The target is a UTRA domain-containing protein from Streptomyces olivaceoviridis: MRTPLAPPPPPGGPPPPPPGGGAGGGGGRPPPPHDTVIRLERLRSDGDDPLVYSVASIVRDAIPGPVRHFDWSGSLSDMLAAHGHPPVSSAARLSAVELPEDVQRRYSLGGFGPWLLISETVITPAGRPVLYAEDYHRGDAFAFNVLRR

The starting binder is a nanobody (VHH): QVQLQESGGGLVQAGGSLRLSCAASGRTSSIENMGWFRQAPGKEREFVAAVLFIRSITYYADSVKGRFTISRDNAKNTVFLQMNSLKPEDTAVYYCAGNTYGINFGDPEFYNYWGKGTQVTVSS

Folding the sequences together gives this model.
């Protein structure tokens, strides 16, 4: 009945496959699997100017209780830490991509050019994966600086 | 705390129109989207329409597309559901709902505030 979350890749490896839910469609998003993950879509903006489109899959039992009882507008890592799952490490992959076409149509996000995708698996001290996130940052609004040593 | 209050329900003949209103009060600055659900006797609550406050993007269930229009008064946290070409199968209690996080919609589990509902009855 429940669909367990796939085991995490080792740190620095490829991101895990997304939990259920596949490509979005129809008049509403497919619901997340109720028994294994909470799937959140967030759109962060400056006014009406969209900046970051995010899809996060959070292990369901890491945040027990009805989804509607929690404030999901802030840091998911802080919420996980407050529930006894402090993130200790993550494996992240950065890619230049286009938003999926169905996302562009659904949220009127076409015409913004390429996006910087950050795909990340967040891991607790026990080595448990608790969050998989795909954060699409507008390429014309974000730059990330890296200092090499 | 957010409170939602529906109004505008009633009895109407098939082919007629009704306009529902939902006024949000209290700590309304955190509302990200508002929508309408309906529940007929013996059925599960189903999604009707929603408006995301960012960019005012609207969504509709397939069964109401082209007949219903959701809109928002930007100066107030009030949404409206204009229901045209009503059919007897639209008979239900209509609930206003509010979501204070994310842009997830259509799934009632993601709505943290609900009105008490307003009855819409469409006679043949």
């Amino acid at each position: 009945m429940r669909t367990p979350l796939a085991p995490p890749p080792p740190p620095g490896g490829p991101p895990p496959p997304p939990p259920g839910g596949g490509a979005g469609g129809g008049g509403g998003r497919p619901p997340p699997p109720h028994d294994t993950v909470i799937r959140l879509e967030r759109l962060r903006s400056d006014g009406d100017d969209p900046l970051v489109y995010s899809v996060a899959s959070i292990v369901r039992d890491a945040i027990p209780g009805p989804v509607r009882h929690f404030d999901w507008s802030g840091s998911l890592s802080d919420m996980l830490a407050a529930h006894g799952h402090p993130p200790v490490s993550s494996a992240a992959r950065l890619s230049a991509v286009e938003l999926p076409e169905d996302v562009q149509r659904r949220y009127s996000l076409g015409g913004f050019g390429p996006w910087l995708l950050i795909s990340e698996t967040v891991i607790t001290p026990a080595g448990r994966p608790v969050l998989y996130a795909e954060d699409y940052h507008r390429g014309d609004a974000f730059a990330f600086n890296v200092l090499r040593r | 705390q957010v409170q939602l209050q529906e109004s505008g329900g009633g009895l109407v003949q098939a082919g007629g129109s009704l306009r529902l209103s939902c006024a949000a009060s209290g700590r309304t600055s955190s509302i990200e989207n508002m929508g309408w659900f309906r529940q007929a006797p013996g059925k599960e609550r189903e999604f009707v329409a929603a408006v995301l406050f960012i960019r005012s993007i609207t969504y509709y269930a397939d069964s109401v597309k082209g007949r219903f229009t959701i809109s928002r008064d930007n100066a107030k946290n009030t949404v409206f559901l204009q229901m045209n070409s009503l059919k007897p199968e639209d008979t239900a209690v209509y609930y206003c709902a509010g979501n204070t996080y994310g842009i997830n919609f259509g799934d009632p589990e993601f709505y943290n505030y609900w009105g008490k509902g307003t009855q819409v009855t469409v006679s043949s």

The site centers on target strand residues R39 to L43. The target's helical R106 and Y107 and loop residue D48 form one flank, and its V67, R68 and W72 form another. The binder's CDR3 loop reaches across the strand to both flanks, while CDR2 sits toward the first. Numbering is sequential along each chain and follows no antibody scheme.

All structures and outcomes here are computed rather than measured, so read every change in binding as a prediction. Each mutation is made in the binder, on the best version so far, called the working design.

Q: Does G106E in CDR3 hurt or help binding to the target?

A: It is predicted to help. Glycine has no side chain and makes no lasting contact, whereas glutamate forms a salt bridge with the target's R106. The binder shifts, and its F105 also comes to rest on that arginine. Pairing opposite charges plausibly drives the gain, and G106E enters the working design.

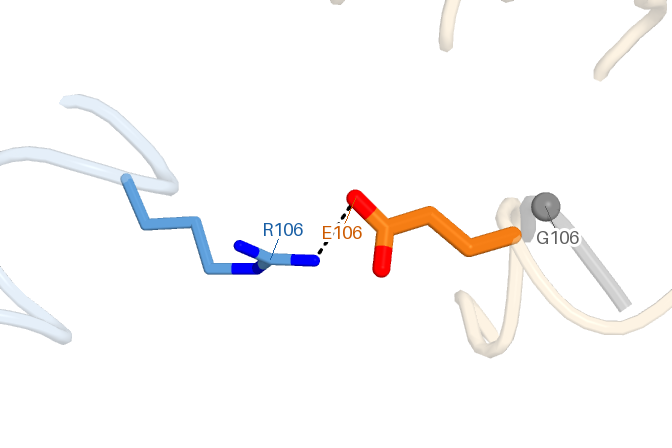
G106E beside target R106, with the old side chain in gray, the new one in orange and the target in blue. Throughout, dashed lines are the polar contacts of just the one model drawn; the text follows the consensus of the predictions, so the two can differ.

Q: If you try I57N in CDR2 with F105R in CDR3, what outcome would you anticipate?

A: A steep decline in predicted binding. Binder I57 and F105 both lie against the target's Y107, and F105 also meets its R106. The new design has no reliably modelled placement, so its contacts cannot be read. Losing two hydrophobic side chains and bringing a positive charge near an arginine could both matter. Neither mutation is kept.

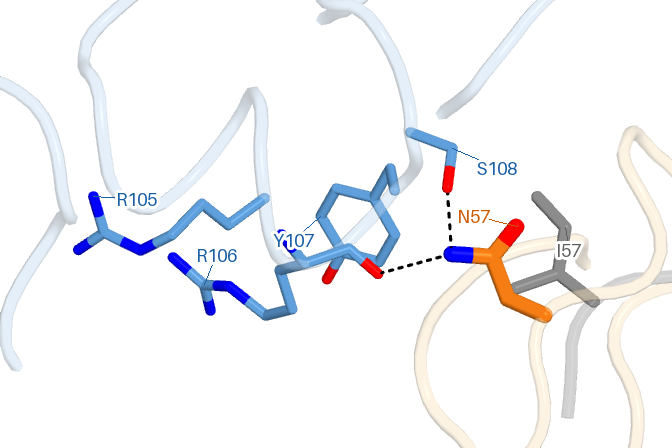
I57N, shown with target R105, R106, Y107 and S108.

Q: Making Y101H and F105I together in CDR3 would impair recognition of the target. True?

A: Not true; recognition is predicted to improve. Binder Y101 touches the target's W72 and S73, and the smaller histidine retains W72. Isoleucine at 105 only grazes the target's R106 and Y107, where phenylalanine sits snugly. The binder repositions, so smaller side chains may let the loop settle better, though this design cannot apportion the credit. Both mutations are carried forward.

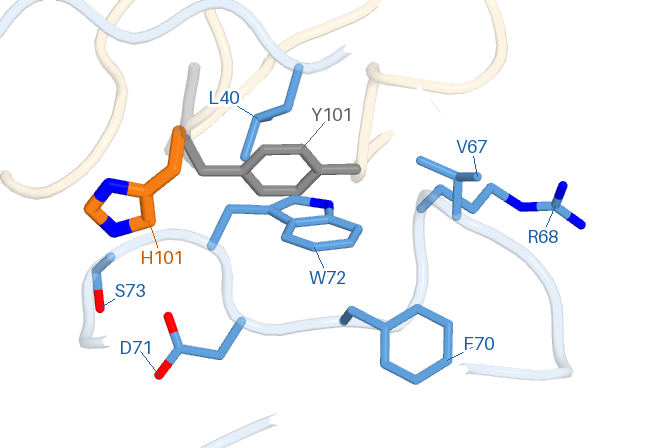
Y101H among target residues including L40, W72 and S73.

Q: Rank Y59G in CDR2 plus I103V in CDR3 against the working design: which binds more strongly?

A: The working design, by a wide predicted margin. Binder Y59 leans on the target's R106 and hydrogen-bonds to its backbone, and glycine does neither. Binder I103 nestles among target E41, R42, L43, Y53 and Y107, but the shorter valine reaches only the first two and loses the backbone's hydrogen bonds. Two parts of the interface thin out at once, and the pair is dropped.

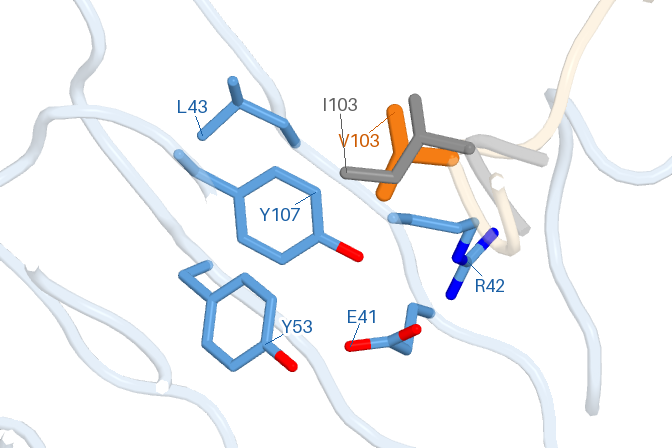
I103V with target E41, R42, L43, Y53 and Y107.

Q: Does P108A in CDR3 help binding or hurt it?

A: Neither, as modelled. Proline and alanine both lack a stable contact with the target here, and the loop apparently does without proline's rigidity. The working design keeps P108.

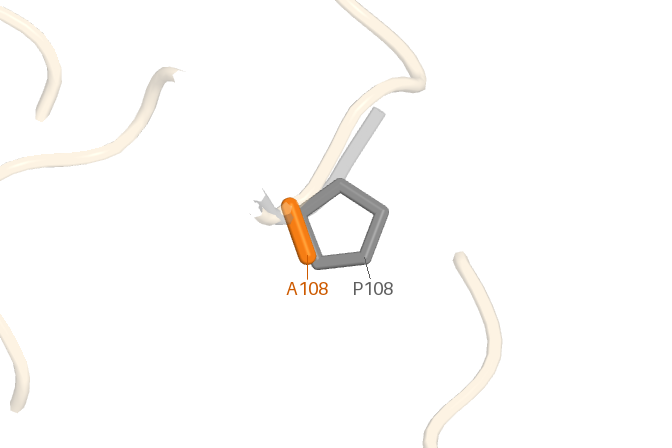
P108A, with no target residue near enough to draw.

Q: What would you expect from I57S in CDR2?

A: A decline in computed binding. Isoleucine rests against the target's Y107 and S108, and serine trades that packing for a hydrogen bond to S108. The binder also moves, and the backbone of its R55 loses a hydrogen bond to target D48. The new polar contact seems too little to repay those losses, so I57 stays.

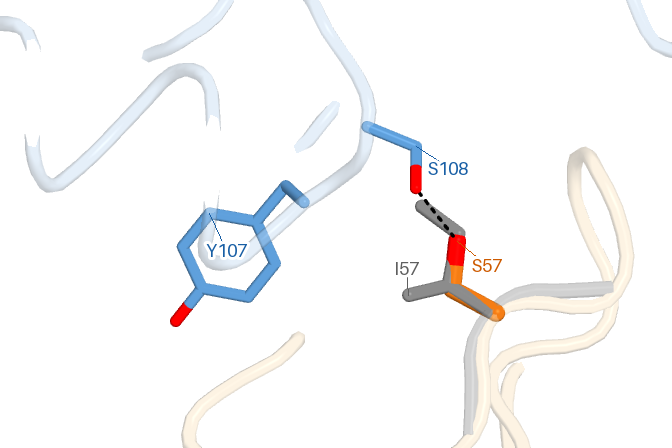
I57S near target Y107 and S108, with the old binder laid onto the new pose.

Q: I103L in CDR3 would impair recognition. Is that so?

A: No, the prediction is for better recognition. Leucine touches the same target residues as isoleucine (E41, R42, L43, Y53 and Y107), although its backbone no longer hydrogen-bonds to E41 or Y107. Elsewhere, binder H101 gains contact with target L40 and R42, and binder N112 gains a hydrogen bond to the backbone of target F70. Moving the side chain's branch point outward may preserve the hydrophobic fit while seating the rest of CDR3 better. I103L joins the working design.

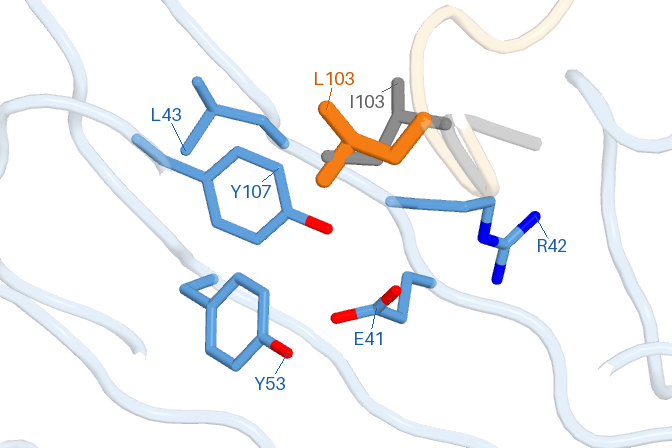
I103L amid target E41, R42, L43, Y53 and Y107, with the old binder laid onto the new pose.

Q: Which holds the target more strongly, the working design or one with F110L in CDR3?

A: The working design is predicted to be far stronger. Phenylalanine spans a hydrophobic patch made of the target's I38, L40 and V67, while leucine reaches only V67. Binder R55 also loses its packing against target D48, and binder N112 its hydrogen bond to target R68. Being hydrophobic is apparently not enough without the ring's reach, and F110 is retained.

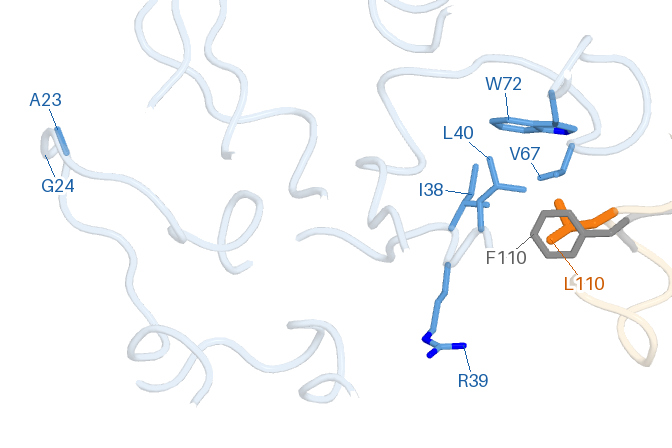
F110L with target residues including I38, L40 and V67.

Q: Is N112M in CDR3 a help or a hindrance to binding?

A: A predicted hindrance. Asparagine hydrogen-bonds to the target backbone at R68 and F70. Methionine has no amide to do this and merely brushes target R68, F70 and D71, which probably explains the decline. The mutation is set aside.

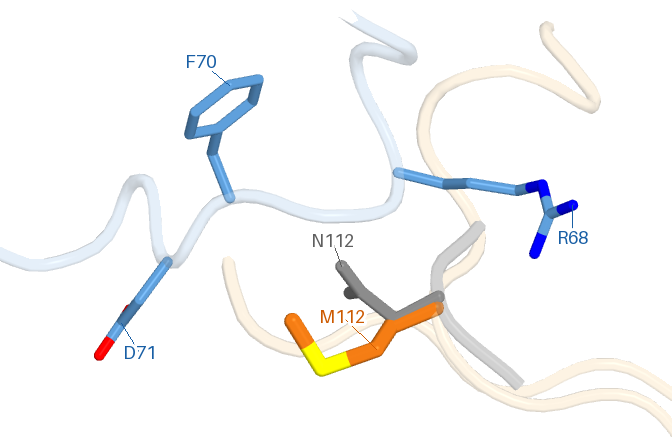
N112M beside target R68, F70 and D71.

Q: If you try H101Y, restoring the starting residue in CDR3, what do you anticipate?

A: Weaker modelled binding. Histidine lies against the target's L40, R42 and W72. Tyrosine keeps W72 but turns to target D71 and hydrogen-bonds to the backbone of F70. The binder shifts, and its N112 loses both hydrogen bonds to the target backbone, suggesting that the larger ring disturbs a useful arrangement. H101 stays, now with evidence of its own in this setting.

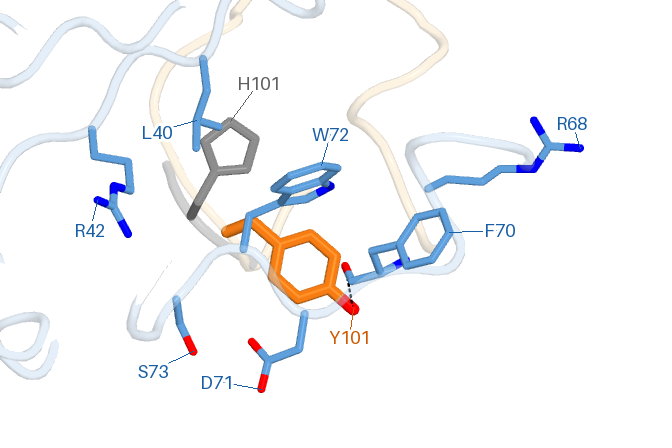
H101Y with target residues including L40, R42, F70, D71 and W72.

Q: Combining Y59V in CDR2 with N104I in CDR3 would impair recognition. True?

A: True, and severely so in the prediction. Binder Y59 hydrogen-bonds to the target backbone at R106, and binder N104 does so at R39 and E41. Valine and isoleucine side chains cannot make such bonds, a likely source of trouble. The model finds no dependable docking arrangement, so neither mutation can be singled out, and both are discarded.

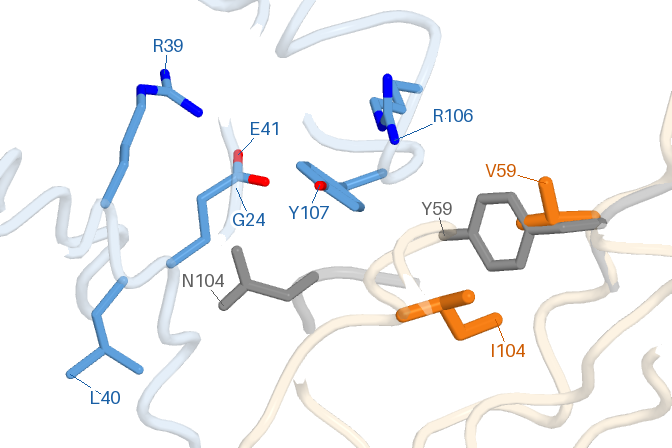
N104I and Y59V near target R39, L40, E41, R106 and Y107, with the variant laid onto the earlier design's pose.

Q: How does L103N in CDR3 rank against the working design?

A: The working design is expected to bind much more strongly. Asparagine still meets the target's E41, R42 and Y107 but loses leucine's contacts with L43 and Y53. The two side chains are similar in size, which points to a polar amide being poorly suited to this nonpolar spot. L103 remains.

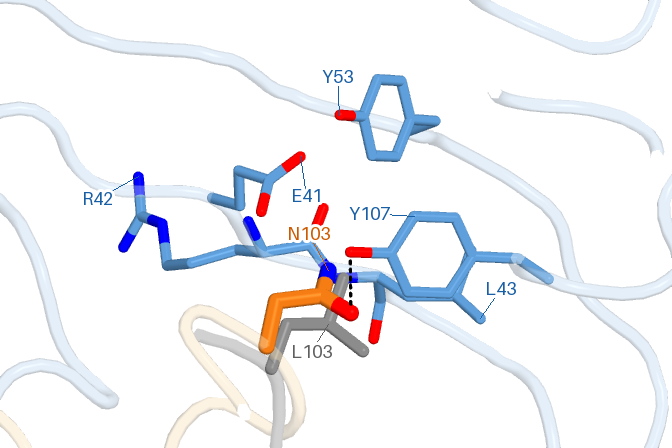
L103N with target E41, R42, L43, Y53 and Y107.

Q: Do I105P and E106D, side by side in CDR3, hurt or help?

A: They hurt predicted binding greatly. In the working design, I105 only skims target Y107, and E106 by now only skims target R106. Proline touches just as lightly, while aspartate forms a salt bridge with that arginine. Binder L52 gains contact with target Y107, and binder N112 loses its bond to target R68. These contacts do not explain so large a drop, though proline may constrain the loop unfavorably. Neither mutation is adopted.

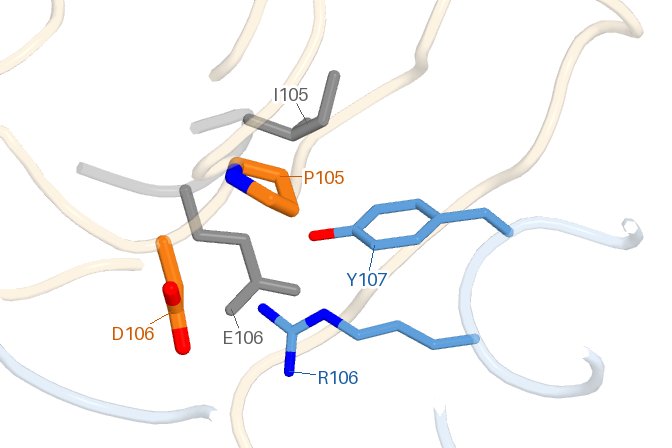
I105P and E106D beside target R106 and Y107.

Q: What outcome would you expect from T100N in CDR3?

A: Essentially no change in predicted binding. Threonine makes glancing contact with the target's D71, W72 and S73, and asparagine forms a hydrogen bond to D71. At the interface's edge, such a bond may do little more than replace one with water. The working design keeps T100.

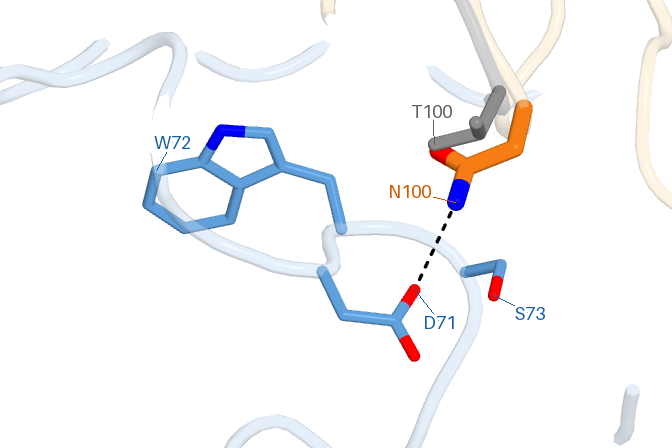
T100N near target D71, W72 and S73.

Q: N112W in CDR3 would impair recognition of the target. True or not?

A: True, according to the prediction. Tryptophan lies against the target's F70 and D71 but gives up asparagine's hydrogen bonds to the backbone of R68 and F70. The binder shifts, and its E109 picks up a bond to the backbone of target R68. As with methionine, added bulk seems a poor substitute for the small amide, and N112 stays.

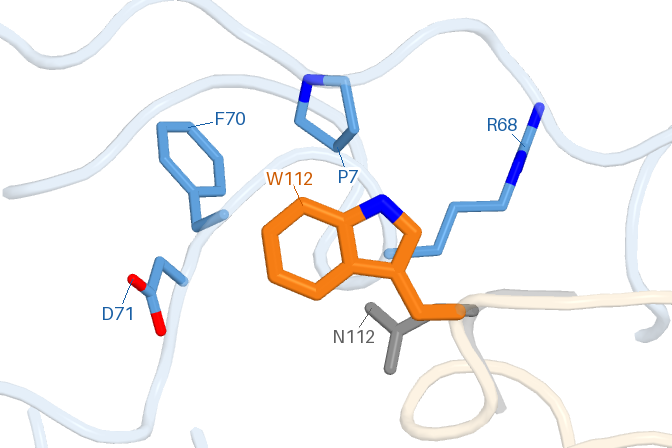
N112W with target P7, R68, F70 and D71.

Q: Set Y59Q in CDR2 against the working design: which binds more strongly?

A: The working design, as computed. Glutamine preserves the hydrogen bond to the backbone of target R106 but lacks tyrosine's packing against R106 and Y107. Binder L52 gains contact with target Y107, while binder H101 loses target R42. The ring therefore seems to contribute something beyond the hydrogen bond, and Y59 is kept.

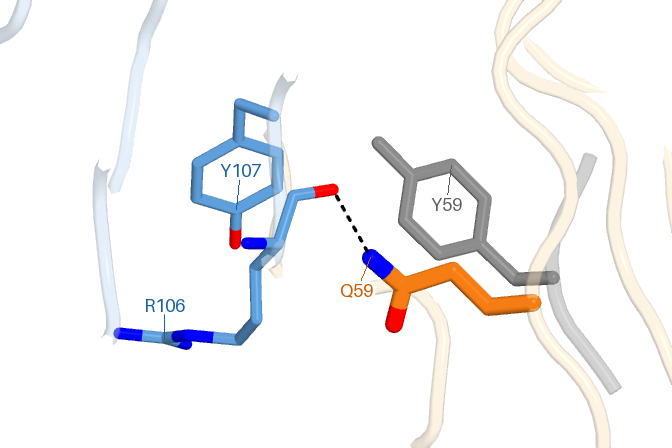
Y59Q beside target R106 and Y107.

Q: Does L103Y in CDR3 hurt or help binding?

A: It is predicted to hurt badly. Tyrosine keeps leucine's contacts with the target's L43 and Y107 but loses E41, R42 and Y53. Its long, rigid ring probably cannot sit where leucine does, and the mutation is rejected.

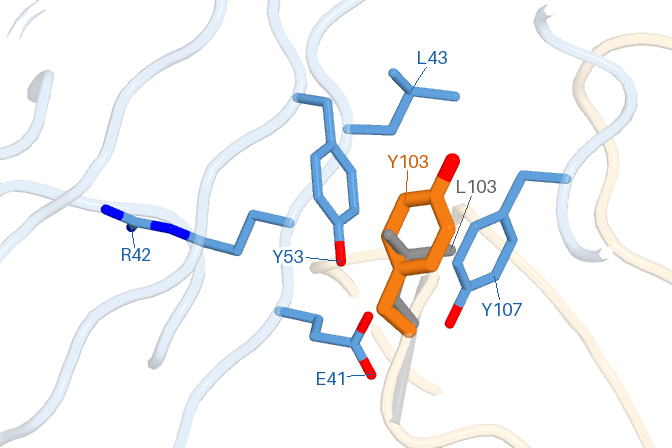
L103Y with target E41, R42, L43, Y53 and Y107.

Q: Which design is best overall?

A: The one carrying G106E, Y101H, F105I and I103L. It is predicted to bind far better than the starting nanobody, and its interface is modelled with confidence.

Its sequence is: QVQLQESGGGLVQAGGSLRLSCAASGRTSSIENMGWFRQAPGKEREFVAAVLFIRSITYYADSVKGRFTISRDNAKNTVFLQMNSLKPEDTAVYYCAGNTHGLNIEDPEFYNYWGKGTQVTVSS

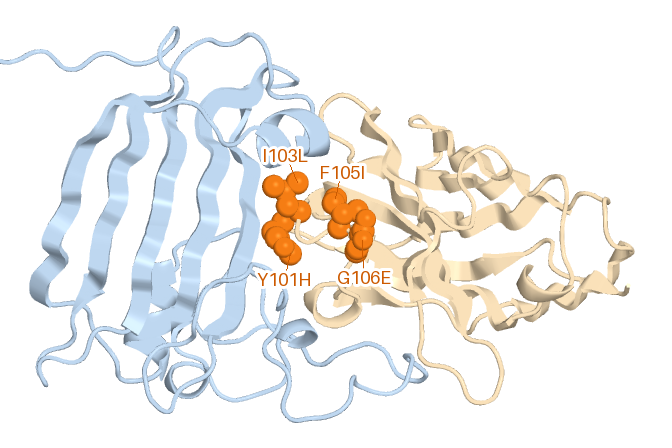
The whole final complex, with the target in pale blue, the binder in pale orange and the side chains that differ from the start as orange spheres.

Q: What does this target want from a binder?

A: The predictions favor a CDR3 with two closely fitted hydrophobic side chains: leucine at 103, against the target's E41 to L43, Y53 and Y107, and phenylalanine at 110, across its I38, L40 and V67. They prefer histidine to tyrosine at 101, next to target W72, and asparagine at 112 to bond with the target backbone. Binder N104 makes similar bonds, though it is never changed alone. Glutamate is favored over glycine at 106, even though its salt bridge does not persist, and isoleucine at 105 is at least tolerated.

In CDR2, the predictions favor tyrosine at 59, which both packs and hydrogen-bonds at target R106, and isoleucine over serine at 57, beside target S108.

They argue against a polar or bulky aromatic residue at binder position 103, a smaller side chain at 110, large hydrophobic residues at 112, and proline at 105 paired with aspartate at 106. Above all, they favor preserving snug packing and hydrogen bonds to the target backbone over trading them for a new polar contact.